The target was the transcriptional regulator MraZ from Verrucomicrobiota.

Target sequence: MSSESTIFLGSSEPRLDAKRRIQISHSWRLAAGATQFALVKWQTDTSLPPCVLGMLPPLLNDLVGKMNARPFSDPQAENVRRSLSKDAAVVELDGTGRLTLPVNLMKVTGLEPRSKVVVVGMFDRFQIWNHDVYHQGVSVKDDEAYPEAIKLF

Starting minibinder sequence: DLEEILIEKIIGVFKKVIEKTDDEDDKENLNDVLESFEDVVRSGKLTVKFLKDFFDHIEDKLEENEKFKKDQKEFREIVKELLKVIEEEENQ

This is the structural model for those sequences.
Amino acid sequence: MSSESTIFLGSSEPRLDAKRRIQISHSWRLAAGATQFALVKWQTDTSLPPCVLGMLPPLLNDLVGKMNARPFSDPQAENVRRSLSKDAAVVELDGTGRLTLPVNLMKVTGLEPRSKVVVVGMFDRFQIWNHDVYHQGVSVKDDEAYPEAIKLF
Amino acid sequence: DLEEILIEKIIGVFKKVIEKTDDEDDKENLNDVLESFEDVVRSGKLTVKFLKDFFDHIEDKLEENEKFKKDQKEFREIVKELLKVIEEEENQ
């Protein structure tokens, strides 16, 4: 199993089944070289509902390390820690590569059984979005932002 | 041999289901599942556990589309036989 780097590219629109499972693509599973994923609630744009952020557990450890560097007396950092940890989970893929989403995480991100979701690669991590939120909100903002963002490269 | 014949039958039924599937995202997902199955077969890692997960996955997909009832019955029969073959191999 390679542990050098993991890159999640592209997007897909799998269906959640009745047991809250979605397929993680074969290519992503090969690239990850792992069967465990950390999932958290994630929101950077308060005008949109949160999404599910998925990553390999070592990346979650890095994120936690950054939070651990903040002072214990920082009440905003403490609120963030609690909020992220409350809905976080480490989940194991089944034999065919299905990821089971925790019930609480689905509730807070607006994901429903038997519906399509949008799974988006973010290089070292991925996001899972409510289908309508993605196409009516997220993708519109991506299109508006791209011309300015490309100037960073 | 019986195992290879059953595997080829599973792949054949799966490909028919993919061909009949109208939604392109559903097709892509089904092709991904088939690719995963074929990789497991090629690597010699076909286990009872994998087959049970695979069967559950396919049953869920076929139940969502009523036009595949005959295909679902065919899958059940083939997988049931293949499970017996693999189960015997694991017990040796």

All structures and effects described here were predicted by computation, and none was measured experimentally.

## Step 1: Asp56Thr/Asp60Lys

The starting design served as the first template, the best design so far. In its third helix, Asp56Thr/Asp60Lys replaced Asp56, which formed salt bridges with target Lys19, Arg21 and Arg98, and Asp60, which lay against the like-charged target Asp17. The modelled interaction became much weaker, and the binder could not be placed reliably. Losing the salt bridges probably outweighed any relief of repulsion, although the replacements were not tested separately.

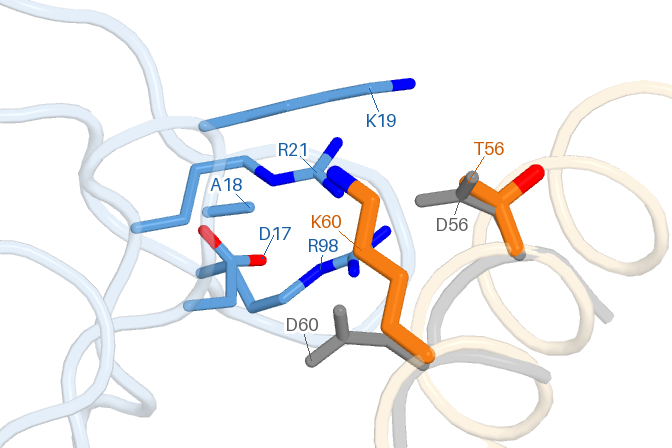
Asp56Thr/Asp60Lys laid onto the template's pose, with old side chains in gray, new ones in orange, and target Asp17, Lys19, Arg21 and Arg98 in blue. Throughout, dashed lines are the polar contacts of just the one model drawn; the discussion ignores those that don't recur across predictions.

## Step 2: Phe54Glu

Phe54Glu replaced a third-helix aromatic ring that rested on target Thr96. The result was a far weaker modelled interaction with no dependable pose. A carboxylate, costly to shield from water, was probably a poor substitute for nonpolar packing.

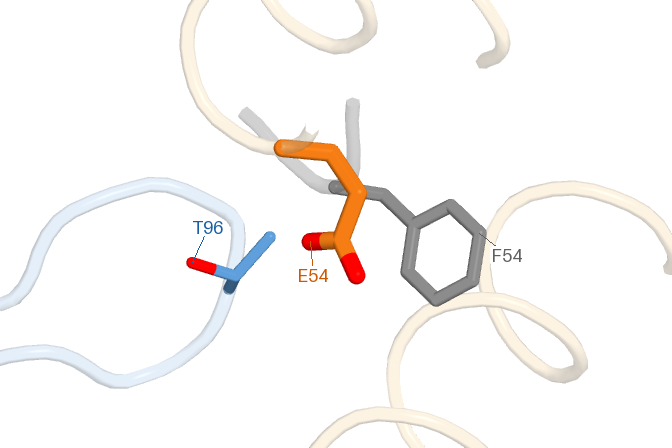
Phe54Glu beside target Thr96.

## Step 3: Asp53Ser/Asp56Val

Asp53Ser/Asp56Val altered the salt-bridging Asp56 together with its helix neighbour Asp53, which sat near target Asp94, hydrogen-bonded to the backbone of target Gly95 and made a backbone hydrogen bond to target Arg98. The modelled interaction weakened greatly, leaving the binder's position uncertain. As in step 1, the missing charge at position 56 was a likely contributor.

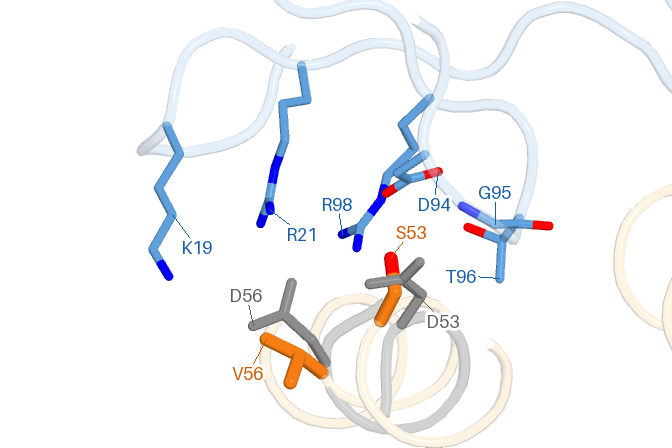
Asp53Ser/Asp56Val laid onto the template's pose, near target Lys19, Arg21, Asp94, Gly95 and Arg98.

## Step 4: His57Leu

His57Leu replaced a third-helix histidine that hydrogen-bonded to target Gln23 and Thr96 and leaned on target Arg98. A large weakening of the modelled interaction followed, and no clear arrangement emerged. The leucine side chain cannot form hydrogen bonds, which this polar site probably required.

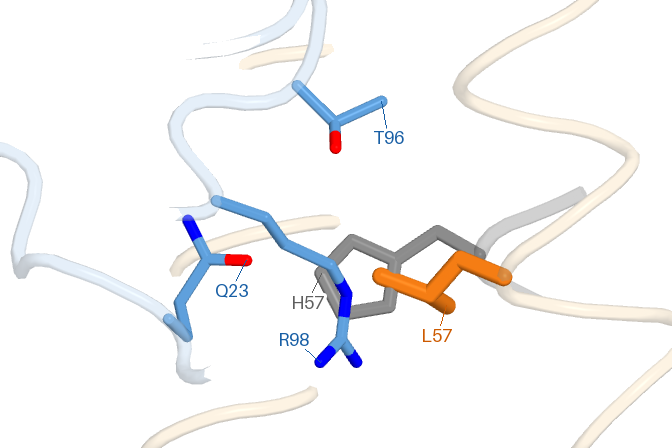
His57Leu among target Gln23, Thr96 and Arg98.

## Step 5: Asp53Ile

Asp53Ile removed the binder acid lying against target Gly95 and close to Asp94. The modelled interaction became weaker. Isoleucine contacted the target loop from Asp94 to Thr96 and kept the backbone bond to Arg98, but lost the hydrogen bond to Gly95. Binder Asp23 also lost its salt bridge to target Arg15. The added packing apparently did not repay these polar losses.

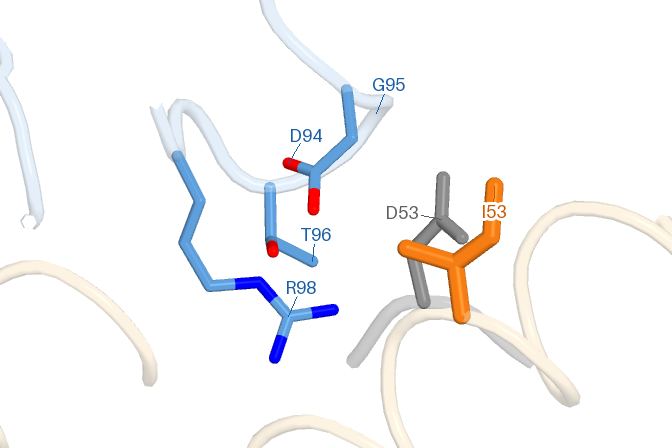
Asp53Ile with target Asp94, Gly95, Thr96 and Arg98.

## Step 6: Asp56His

Asp56His changed only the binder residue paired with target Lys19, Arg21 and Arg98. This made the modelled interaction far weaker, with no trustworthy pose. Histidine is mostly neutral, so the result supported the inference that this basic cluster needed a negative partner.

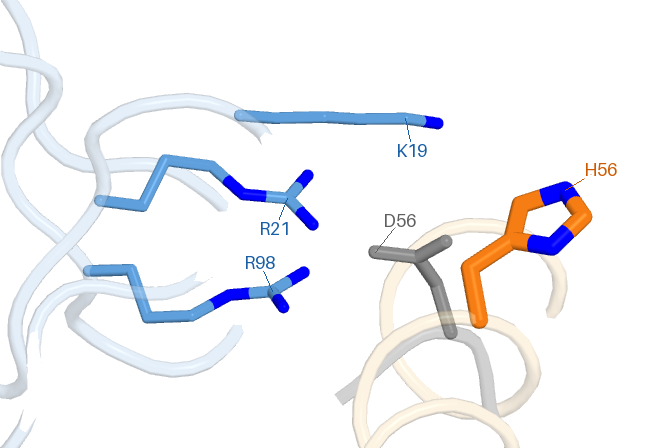
Asp56His facing target Lys19, Arg21 and Arg98.

## Step 7: Asp56Glu/Glu64Asp

Asp56Glu/Glu64Asp lengthened the acid facing that cluster and shortened a binder loop residue that grazed target Arg114. The modelled interaction was essentially unchanged, and the template was retained. Glu56 preserved the salt bridges, while Asp64 made no lasting contact and binder Asp23 and Asp53 each lost contacts. Charge seemed to matter more than length at position 56.

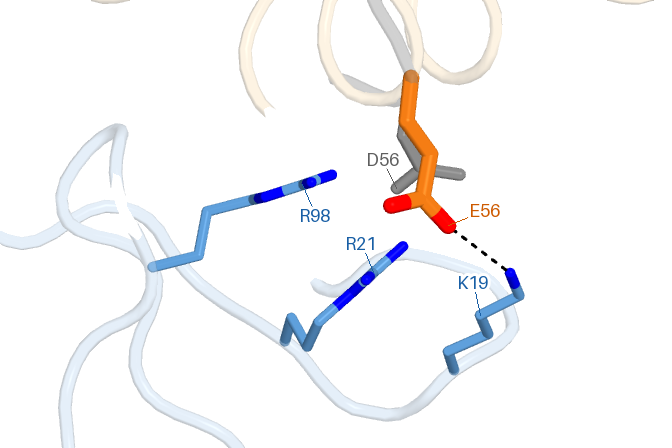
Asp56Glu facing target Lys19, Arg21 and Arg98.

## Step 8: Asn29Lys/Asp32Ser

Asn29Lys/Asp32Ser fell in the binder's second helix. Asn29 brushed target Pro14 and Gln23, whereas Asp32 lay on target Ser25 and His26, hydrogen-bonded to Gln23 and the His26 backbone, and formed a salt bridge with target Arg29. The modelled interaction weakened sharply, and the pose became unreliable. Loss of the well-connected aspartate was a plausible cause, but the lysine may have contributed.

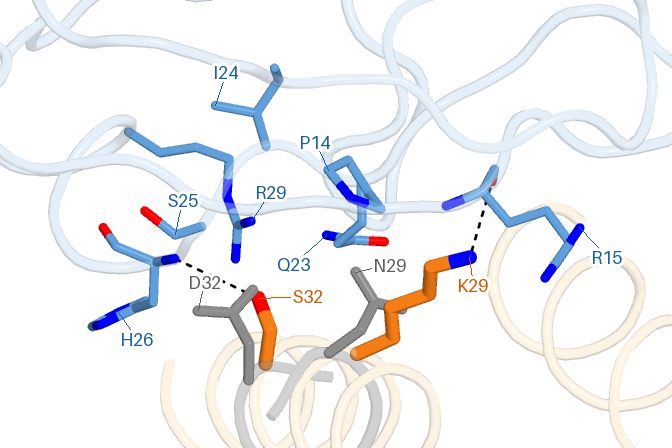
Asn29Lys/Asp32Ser near target Pro14, Gln23, Ser25, His26 and Arg29.

## Step 9: Glu35Leu

Glu35Leu replaced a second-helix glutamate that rested against target His26. The modelled interaction grew stronger, and the variant became the template. Leu35 touched His26 only lightly, so the contacts did not explain the gain. Leucine may have steadied the helix by removing a charge from among neighbouring acids.

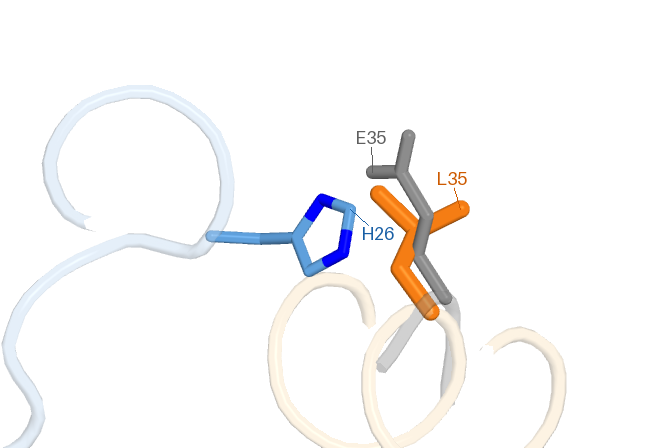
Glu35Leu beside target His26.

## Step 10: Asp25Lys/Asn29Thr

Asp25Lys/Asn29Thr changed the binder's lightly engaged Asn29 and reversed the charge of second-helix Asp25, which lay against target Glu13 and formed a salt bridge with target Lys116. The modelled interaction was weaker than the template's. Thr29 settled on target Gln23, but Lys25 only skimmed Glu13 and lost the bridge. Binder Asp23 and Asp26 also lost theirs to target Lys116 and Arg15, respectively, suggesting that the lysine disturbed a whole acidic patch.

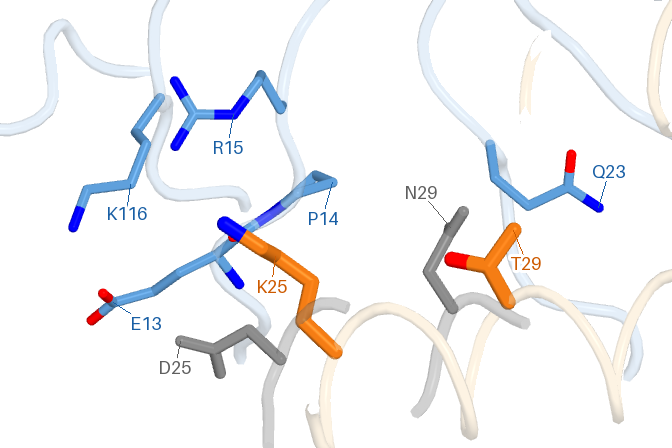
Asp25Lys/Asn29Thr near target Glu13, Arg15, Gln23 and Lys116.

## Step 11: Asp32Thr/Leu35Asp

Asp32Thr/Leu35Asp shifted an acid one helical turn, from the binder position bonded to target Gln23, His26 and Arg29 to one at the edge of His26. The modelled interaction became much weaker, with no credible placement of the binder. A nearby acid apparently could not stand in for Asp32, although losing Leu35 may also have mattered.

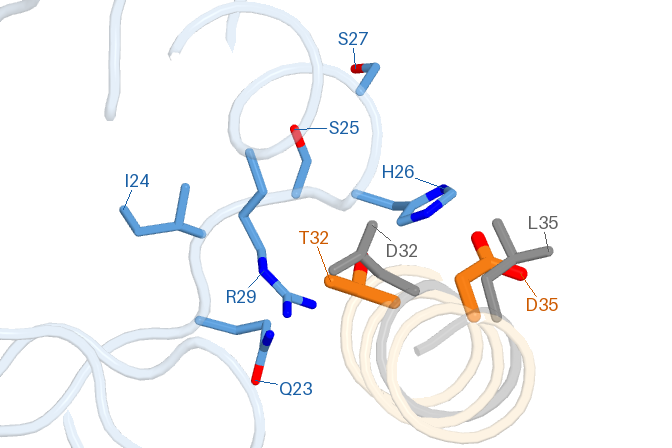
Asp32Thr/Leu35Asp near target Gln23, Ser25, His26 and Arg29.

## Step 12: His57Glu

His57Glu replaced the histidine that, in this template, hydrogen-bonded to target Thr96 and lay against Arg98. The modelled interaction weakened severely, and no reliable contacts could be assigned. Despite the nearby arginine, another acid among binder Asp53, Asp56 and Asp60 may have been too costly to accommodate.

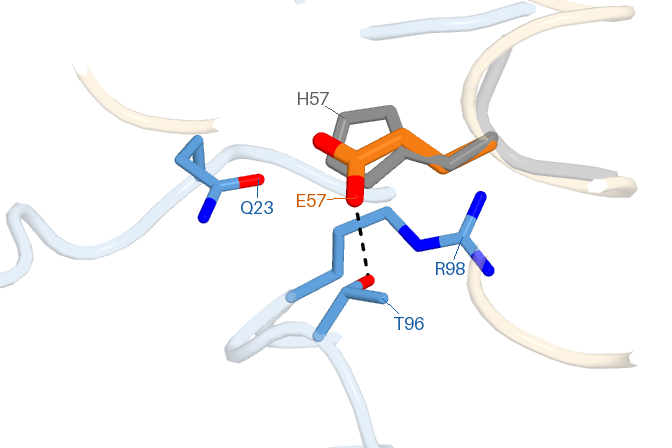
His57Glu among target Gln23, Thr96 and Arg98.

## Step 13: Asp39Gly/Asp53Glu

Asp39Gly/Asp53Glu removed a second-helix side chain resting on target His26 and extended the acid beside target Asp94 and Gly95. A weaker modelled interaction resulted. Glu53 kept the hydrogen bonds to target Gly95 and Arg98, but Gly39 made no stable contact, and binder Asp26 parted from target Arg15. Glycine, which tends to destabilize helices, was the likelier cause, though it was not tested alone.

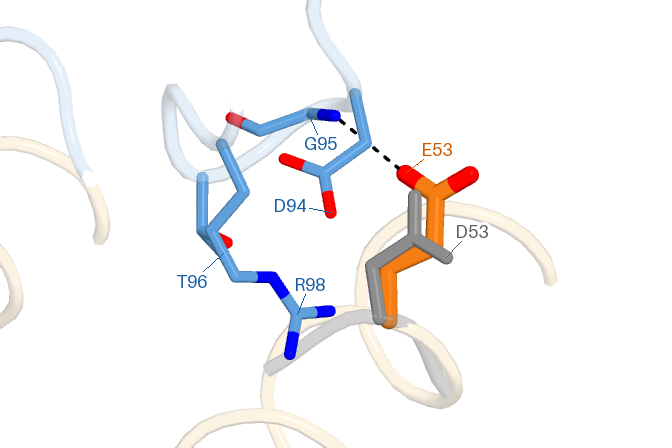
Asp53Glu with target Asp94, Gly95, Thr96 and Arg98.

## Step 14: His57Asn

His57Asn put a small amide in place of the ring that contacted target Thr96 and Arg98. The modelled interaction strengthened, and the replacement joined Leu35 in the template. Asn57 hydrogen-bonded to both target Gln23 and Thr96 while staying against Arg98. Binder Lys61 came to rest on Gln23, although binder Asp32 lost its hydrogen bond there and its salt bridge to target Arg29. Compared with leucine and glutamate, a neutral hydrogen-bond donor appeared to suit this site.

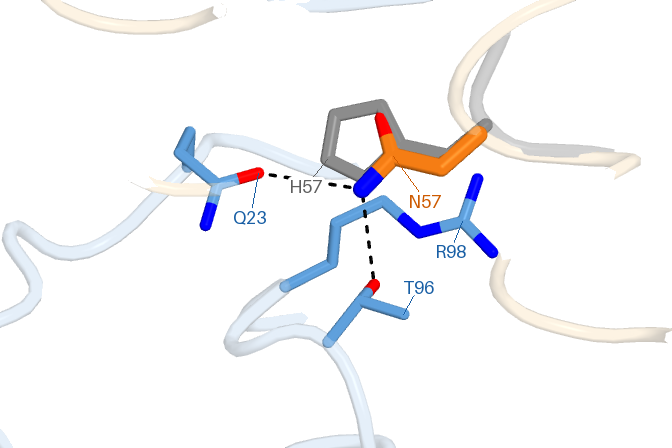
His57Asn among target Gln23, Thr96 and Arg98.

## Step 15: Asn29Thr/Asp53Glu

Asn29Thr/Asp53Glu altered binder Asn29, now lying against target Pro14 and Gln23, and Asp53, which remained near target Asp94 with its backbone bond to Arg98. The modelled interaction became stronger, and both replacements were kept. Thr29 contacted Gln23, and Glu53 restored the hydrogen bond to the target Gly95 backbone, perhaps through its longer reach. Neither could be credited alone. Each had appeared in a pair predicted to be weaker, which suggested that the accompanying replacement or the template mattered.

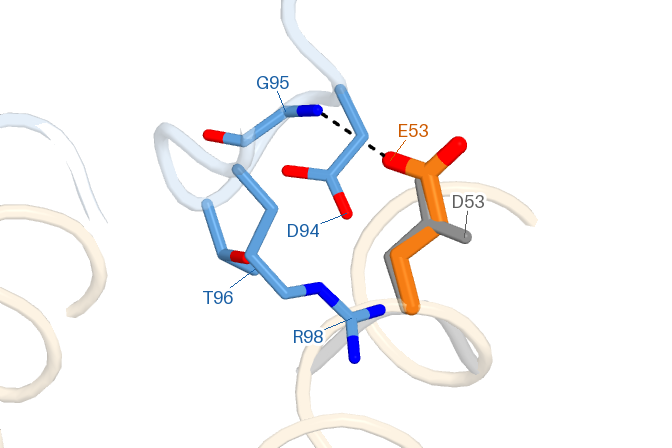
Asp53Glu beside target Asp94, Gly95, Thr96 and Arg98.

## The final design and the target's preferences

The best design carried Asn29Thr/Glu35Leu/Asp53Glu/His57Asn. Its modelled interaction was far stronger than the starting design's, and its interface was predicted with confidence.

Final sequence: DLEEILIEKIIGVFKKVIEKTDDEDDKETLNDVLLSFEDVVRSGKLTVKFLKEFFDNIEDKLEENEKFKKDQKEFREIVKELLKVIEEEENQ

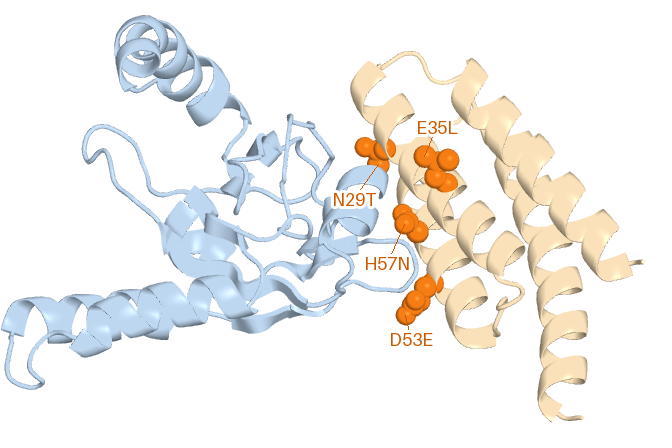
The final complex, with the target in pale blue, the binder in pale orange and side chains that differ from the start as orange spheres.

In the binder's third helix, the predictions favored an acid, aspartate or glutamate, at position 56 to meet target Lys19, Arg21 and Arg98. They also favored a neutral hydrogen-bonding residue at 57, preferably asparagine, between target Gln23 and Thr96. Position 53 was best served by an acid bonding to the target Gly95 backbone, despite the nearby Asp94. Binder Phe50, never varied, covered the same loop. Phe54 appeared worth keeping, perhaps for the binder's own fold, since it was not among the final contacts.

In and just before the second helix, the predictions favored binder Asp32 against target Ser25 and His26, leucine at 35, and acids at 23, 25 and 26 facing target Arg15 and Lys116. Binder Thr29 fitted against target Gln23, and binder Asp39 against target His26. Apart from Leu35, the support here came from paired replacements or contacts alone and was less certain.

The predictions argued against removing the charge at binder position 56, placing glutamate at 54 or 57, or trading hydrogen bonds for hydrophobic bulk at 53 or 57. More tentatively, they also disfavored replacing Asp32 or introducing lysine at 25 or glycine at 39.